# Editing a minibinder against a Treponema Hpt domain protein

The starting design is an 86-residue helical minibinder that rests its first and third helices against an Hpt domain protein from Treponema. All structures and outcomes here are computed, not measured.

Target sequence: MDDTDGKILDSEKGLSLVDNDGELYRLLLDTFLSDAKFDPESFGKLVSAGNRDGAASYIHALKGAGRQIGAERLAAAGQRLEDVLRGKAGGNVAALAGKVLTEYELASEAVRNFRL

Starting binder: SPEEAFEEFLQDLYGLAREALRRLRSGEGFTEEDFERSREIVEQLRDFFAQIFPDDEEIIERGEEATAMAFRLLRRILERSRAARA

The predicted pose of the binder on its target:
């Protein structure tokens, strides 16, 4: 299955980015949950308005936040959607956004269940 | 190397957040003035790092991603400090 390529939350990688500081990593995860949300309605409004640059920037921010915590699948899904929105690749925007939503929900659940 | 410079950049960047968190936990507090000074340093670190590898789009993107998260972390620590003062 394509959605099993990579880890939902690679906490070892995420910890390494913050020099294995567990308390800082917990705060980073909490920041992800509060600030790096994917709202499909907000995203859809950008797309339907023809604002591809705005939609790409929205996904870029989510992709980056995911990468910083070790949410590798979310970051990969975000990268694919961003590439299409920026004209670097072909693809179905609605289908790719659905994949991002699924991966965001999986990553968010993994973060909520993560224990040091 | 770019990888070594990126690791140093991350250490500096998240070192600011680690110090802010230490101040919050010790009761010293992390004020609006502290946040503004930290923000200025983060921007200087970001700008310096981007100048080292001007043609490496991937490493620049990674630096920007880390910077954005560091700002969010620092703001969250500031908010916790405000709540502790209430």
């Amino acid at each position: 299955m394509d959605d099993t390529d990579g880890k939902i939350l690679d906490s070892e990688k995420g910890l390494s980015l913050v020099d294995n500081d567990g308390e800082l990593y917990r705060l980073l995860l909490d920041t992800f949950l509060s600030d790096a949300k994917f709202d499909p309605e907000s995203f859809g409004k950008l797309v339907s308005a023809g604002n591809r640059d705005g939609a790409a920037s929205y996904i870029h921010a989510l992709k980056g936040a995911g990468r910083q915590i070790g949410a590798e699948r979310l970051a990969a899904a975000g990268q694919r959607l961003e590439d299409v929105l920026r004209g670097k690749a072909g693809g179905n925007v609605a289908a790719l956004a659905g994949k991002v939503l699924t991966e965001y929900e999986l990553a968010s659940e993994a973060v909520r269940n993560f224990r040091l | 190397s770019p990888e070594e410079a990126f690791e140093e950049f991350l250490q500096d960047l998240y070192g600011l957040a680690r110090e802010a968190l230490r101040r919050l936990r010790s009761g010293e507090g992390f004020t609006e003035e502290d946040f503004e000074r930290s923000r200025e340093i983060v921007e200087q670190l970001r700008d310096f790092f981007a100048q080292i590898f001007p043609d490496d789009e991937e490493i620049i993107e990674r630096g920007e991603e880390a910077t954005a998260m560091a700002f969010r972390l620092l703001r969250r620590i500031l908010e916790r400090s405000r709540a502790a003062r209430a």

On binder helix 1, Tyr14 hydrogen-bonds to target Gln68, while Arg18 and Arg25 pair with target Asp21 and Glu23. On helix 3, Met69, Leu73 and Ile77 cover a hydrophobic patch around target Leu24, Leu27 and Leu28, and the binder's Glu61 and Glu65 pair with target Lys63 and Arg67.

Each trial edits the incumbent, the best design so far. Residues are the binder's unless marked as the target's.

## Trial 1: Glu61Arg/Arg72Asn

Glu61Arg/Arg72Asn is predicted to bind worse. Reversing the charge at 61 gives up its salt bridge to target Lys63 and brings likely repulsion from target Arg86 and Lys88, although Glu58 takes over the bridge. Asn72 loses contact with target Asp35.

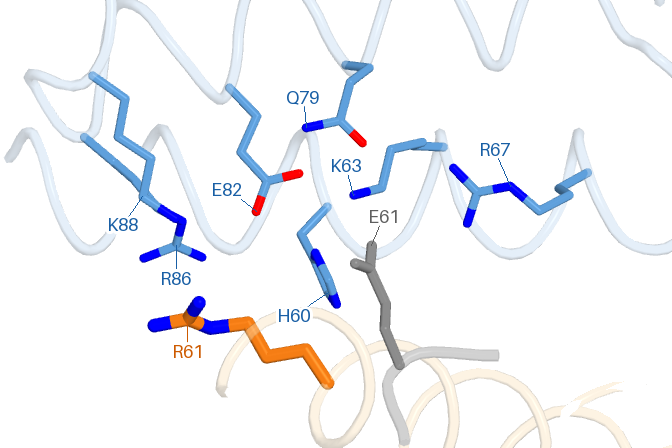
Glu61Arg, with the old side chain gray, the new one orange, and target residues including Lys63, Arg86 and Lys88 blue. Throughout, dashed lines are the polar contacts of just the one model drawn; a bond that most other predictions lack is treated as absent in the text.

## Trial 2: Leu21Ser/Glu65Gln

Computed binding goes down with Leu21Ser/Glu65Gln. Leu21 lies against target Glu23, whereas the small serine only grazes nearby leucines. Neutral Gln65 trades the salt bridge to target Arg67 for a hydrogen bond to target His60, possibly a poor exchange.

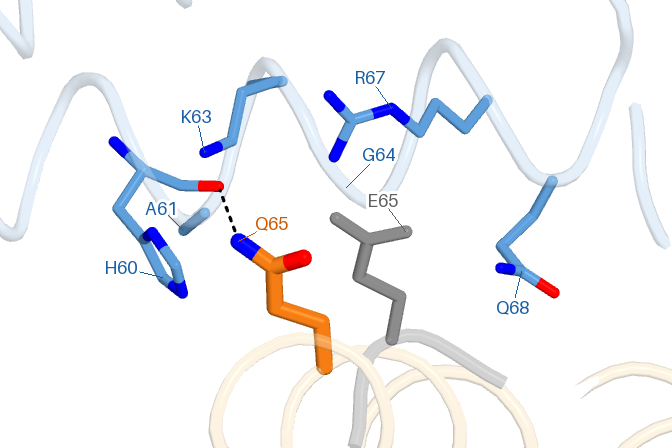
Glu65Gln beside target His60, Gly64 and Arg67.

## Trial 3: Arg25Tyr/Glu65Asp/Ile77Val

The calculation disfavors Arg25Tyr/Glu65Asp/Ile77Val. Tyr25 loses the salt bridge to target Glu23, and Val77 scarcely reaches target Leu27. Asp65 keeps its charge but no longer pairs with target Arg67, suggesting that length matters too.

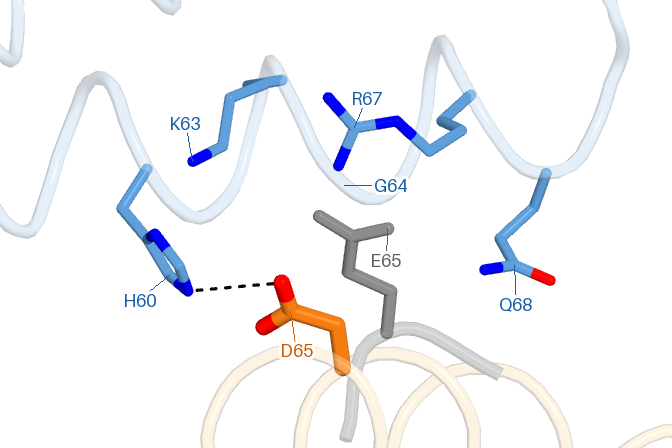
Glu65Asp near target His60, Gly64 and Arg67.

## Trial 4: Glu65Asn/Arg72Glu/Leu73Gln

Glu65Asn/Arg72Glu/Leu73Gln is predicted to weaken binding greatly. The binder cannot be placed with confidence, so its new contacts are unknown. Plausibly, polar glutamine suits the target's leucines poorly, Glu72 repels target Asp35, and Asn65 cannot replace a salt bridge.

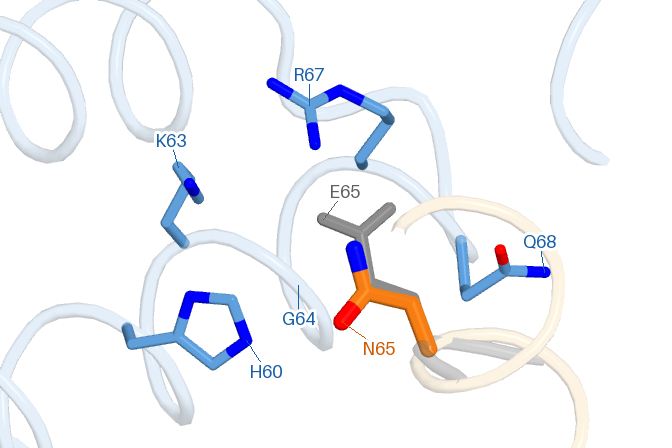
Glu65Asn laid onto the earlier design's pose, near target Lys63 and Arg67.

## Trial 5: Arg18Gln/Arg72Lys/Arg76Ile

Arg18Gln/Arg72Lys/Arg76Ile comes out behind in the prediction. Gln18 touches target Asp21 without pairing charges, Lys72 only brushes target Asp35, and Ile76 cannot hydrogen-bond to target Ser34. A new salt bridge from Glu7 to target Lys13 apparently fails to compensate.

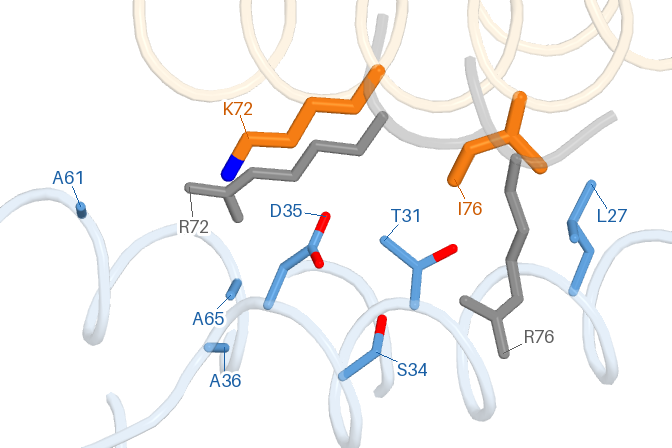
Arg76Ile and Arg72Lys with target Leu27, Thr31, Ser34 and Asp35.

## Trial 6: Leu21Phe/Thr67Val/Arg76His

Leu21Phe/Thr67Val/Arg76His is predicted to bind far better and becomes the incumbent. The larger Phe21 extends from target Glu23 onto target Leu24 and Leu27. His76 lies against target Leu27 and Asp30 and hydrogen-bonds to target Thr31 instead of Ser34. Val67 makes no lasting contact. Fuller coverage of the leucines may explain the gain, but no edit is tested alone.

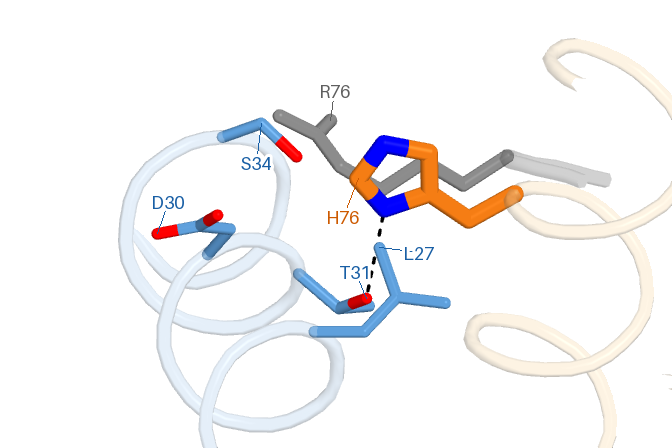
Arg76His among target Leu27, Asp30, Thr31 and Ser34.

## Trial 7: Tyr14Leu/Glu65Thr

With Tyr14Leu/Glu65Thr, computed binding goes down sharply. Leu14 finds hydrophobic partners in target Val18 and Leu24 but lacks tyrosine's hydrogen bond to target Gln68. Short, neutral Thr65 forfeits salt bridges to target Lys63 and Arg67.

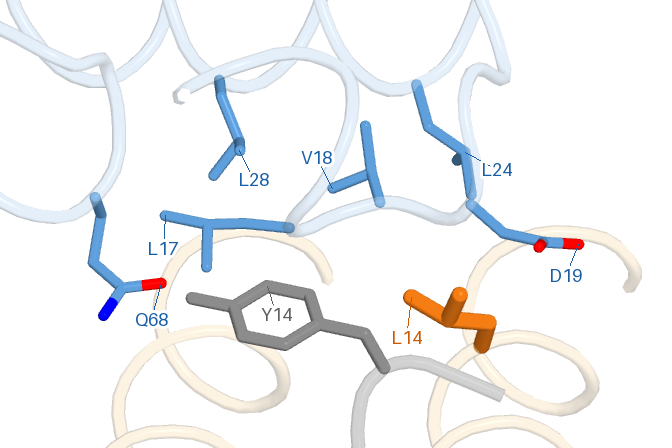
Tyr14Leu with target Leu17, Val18, Leu24 and Gln68.

## Trial 8: Arg18Lys/Leu73Arg/Ile77Leu

Arg18Lys/Leu73Arg/Ile77Leu is strongly disfavored by the calculation, and no reliable pose emerges. Two edits are conservative, so suspicion falls on Arg73, which puts a charge where leucine meets target Leu24, Leu27 and Leu28.

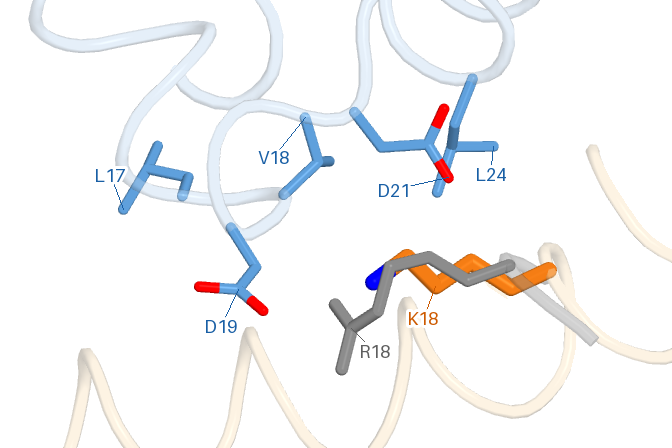
Arg18Lys with target Asp19, Asp21 and Leu24.

## Trial 9: Leu10Ala/Arg25Lys

Leu10Ala/Arg25Lys is predicted to strengthen binding, and both edits carry forward. Ala10 still touches target Leu17, and Lys25 keeps the salt bridge to target Glu23, though not to target Asp21. Nearby, Phe6 meets target Leu17 and Gln11 hydrogen-bonds to the backbone of target Ser16, perhaps because helix 1 settles differently.

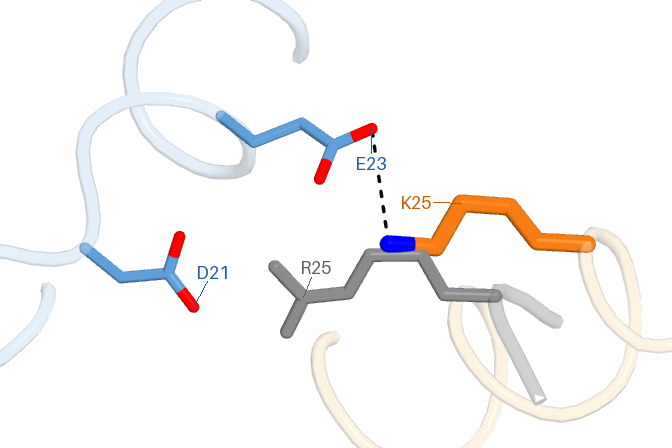
Arg25Lys beside target Asp21 and Glu23.

## Trial 10: Ala10Phe/Glu61Trp/Leu73Val

Ala10Phe/Glu61Trp/Leu73Val falls far behind in the prediction. Phe10 adds contact with target Gln68, but Phe6 and Tyr14 lose target Leu17, which hints at crowding. Trp61 gives up the salt bridge to target Lys63. Val73, though hydrophobic, seems too short to fill the leucine patch.

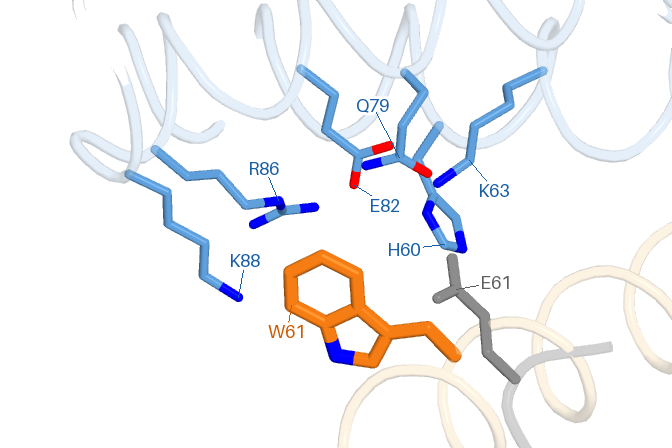
Glu61Trp near target His60, Lys63 and Arg86.

## Trial 11: Phe6Ile/Glu65Leu/Ala66Met

Phe6Ile/Glu65Leu/Ala66Met is predicted to bind far worse. Its placement is too uncertain to read contacts from. Leu65 cannot pair with target Arg67, and Met66 might crowd target Gln68, which alanine just reaches.

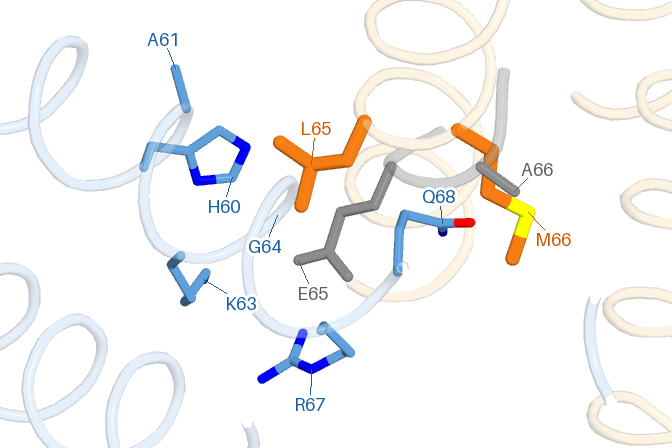
Glu65Leu and Ala66Met with target Gly64, Arg67 and Gln68.

## Trial 12: Arg18Trp/Phe21Ser/Glu65Gln

The calculation heavily disfavors Arg18Trp/Phe21Ser/Glu65Gln. Trp18 reduces the salt bridge with target Asp21 to a hydrogen bond, and Ser21 loses the ring's contacts with target Glu23 and Leu27. Gln65 stays against target Gly64 but again lacks the bridge to target Arg67.

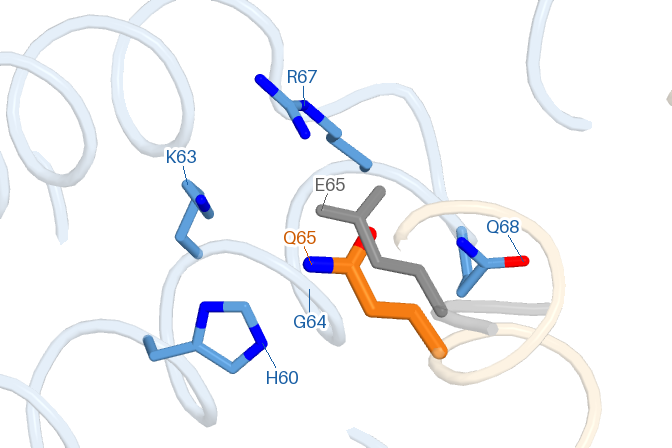
Glu65Gln with target Lys63, Gly64 and Arg67.

## Trial 13: Glu40Ala/Glu57Pro

Glu40Ala/Glu57Pro leaves computed binding about the same, so the incumbent stays. Neither position, on helix 2 and helix 3 respectively, has a steady contact with the target before or after.

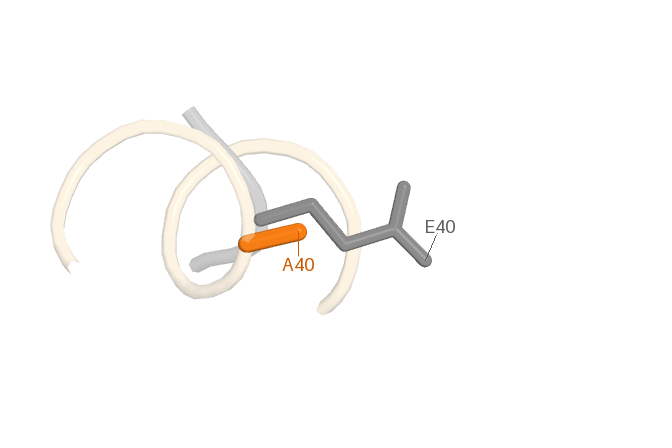
Glu40Ala, with no target residue close enough to draw.

## Trial 14: Glu7Phe/Arg80Leu

Computed binding goes up with Glu7Phe/Arg80Leu, making this the incumbent. Phe7 rests on target Ser16, which glutamate only skims, while position 80 remains at the edge of contact with target Leu27. Phe21 regains target Leu24 and His76 its hydrogen bond to target Thr31, although Phe6 and Ala10 leave target Leu17. The benefit may therefore be partly indirect.

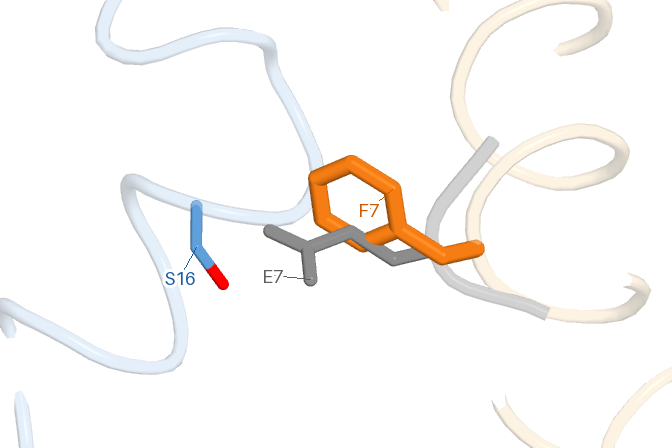
Glu7Phe beside target Ser16.

## Trial 15: Tyr14His/Leu73Arg

Tyr14His/Leu73Arg is predicted to weaken binding severely, leaving no trustworthy pose. Arginine again seems ill suited to the leucine patch, though the shorter His14 may also miss tyrosine's contacts with target Leu17, Val18 and Gln68.

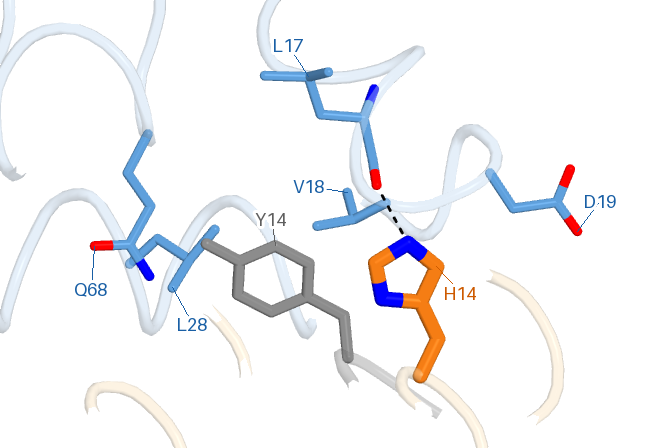
Tyr14His with target Leu17, Val18 and Gln68.

## Trial 16: Glu40Ala/Pro54Arg

Glu40Ala/Pro54Arg comes out roughly level in the prediction and is not kept. Position 40 on helix 2 and position 54 in a loop both remain off the interface.

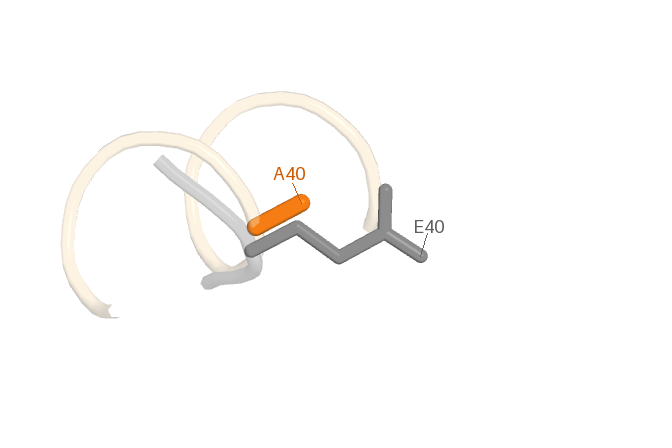
Glu40Ala, with no target residue within drawing range.

## Trial 17: Leu45Arg/Phe53Leu

Predicted binding is essentially unchanged by Leu45Arg/Phe53Leu, and the incumbent stands. Neither helix 2 position 45 nor loop position 53 steadily touches the target, which probably explains the indifference.

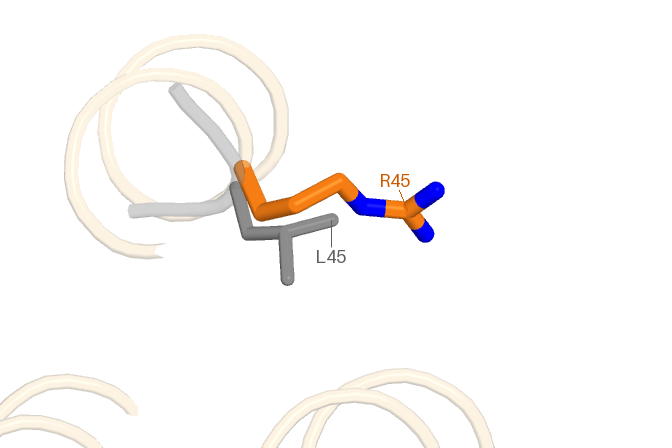
Leu45Arg, with no target residue near enough to show.

## The resulting design and what the target wants

The best design comes from trial 14 and carries Glu7Phe/Leu10Ala/Leu21Phe/Arg25Lys/Thr67Val/Arg76His/Arg80Leu. It is predicted to bind far better than the start, with a confidently modelled interface.

Final binder: SPEEAFFEFAQDLYGLAREAFRRLKSGEGFTEEDFERSREIVEQLRDFFAQIFPDDEEIIERGEEAVAMAFRLLRHILELSRAARA

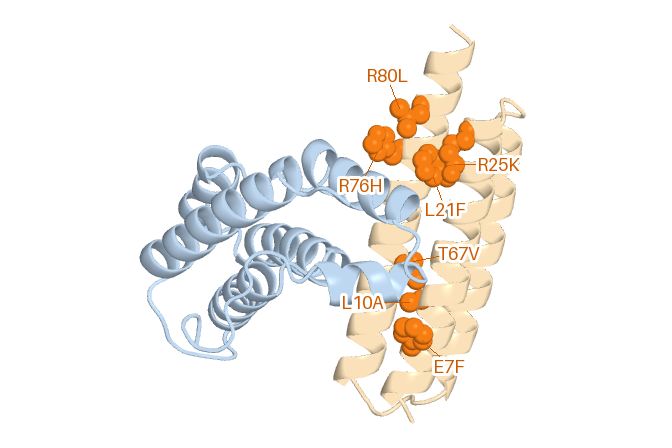
The final complex, with the target pale blue, the binder pale orange, and side chains that differ from the start as orange spheres.

Because edits always come in groups, the preference at each position is an inference. The predictions favor a hydrophobic cover over target Leu24, Leu27 and Leu28, supplied by Phe21, Leu73, Ile77 and the unedited Met69. Beside it, they favor rings: Tyr14 bonding to target Gln68, His76 bonding to target Thr31, and Phe7 resting on target Ser16.

They also favor matched charges around this center. Arg18 and Lys25 face target Asp21 and Glu23, Arg72 and Arg75 meet target Asp35, and Glu61 and Glu65 pair with target Lys63 and Arg67.

The calculation disfavors every variant that replaces Glu65 or Leu73, even with the similar aspartate or valine. It likewise disfavors those that put serine at 21 or replace Tyr14, Arg18, Glu61 or Arg72. Edits confined to positions off the interface leave predicted binding about where it was.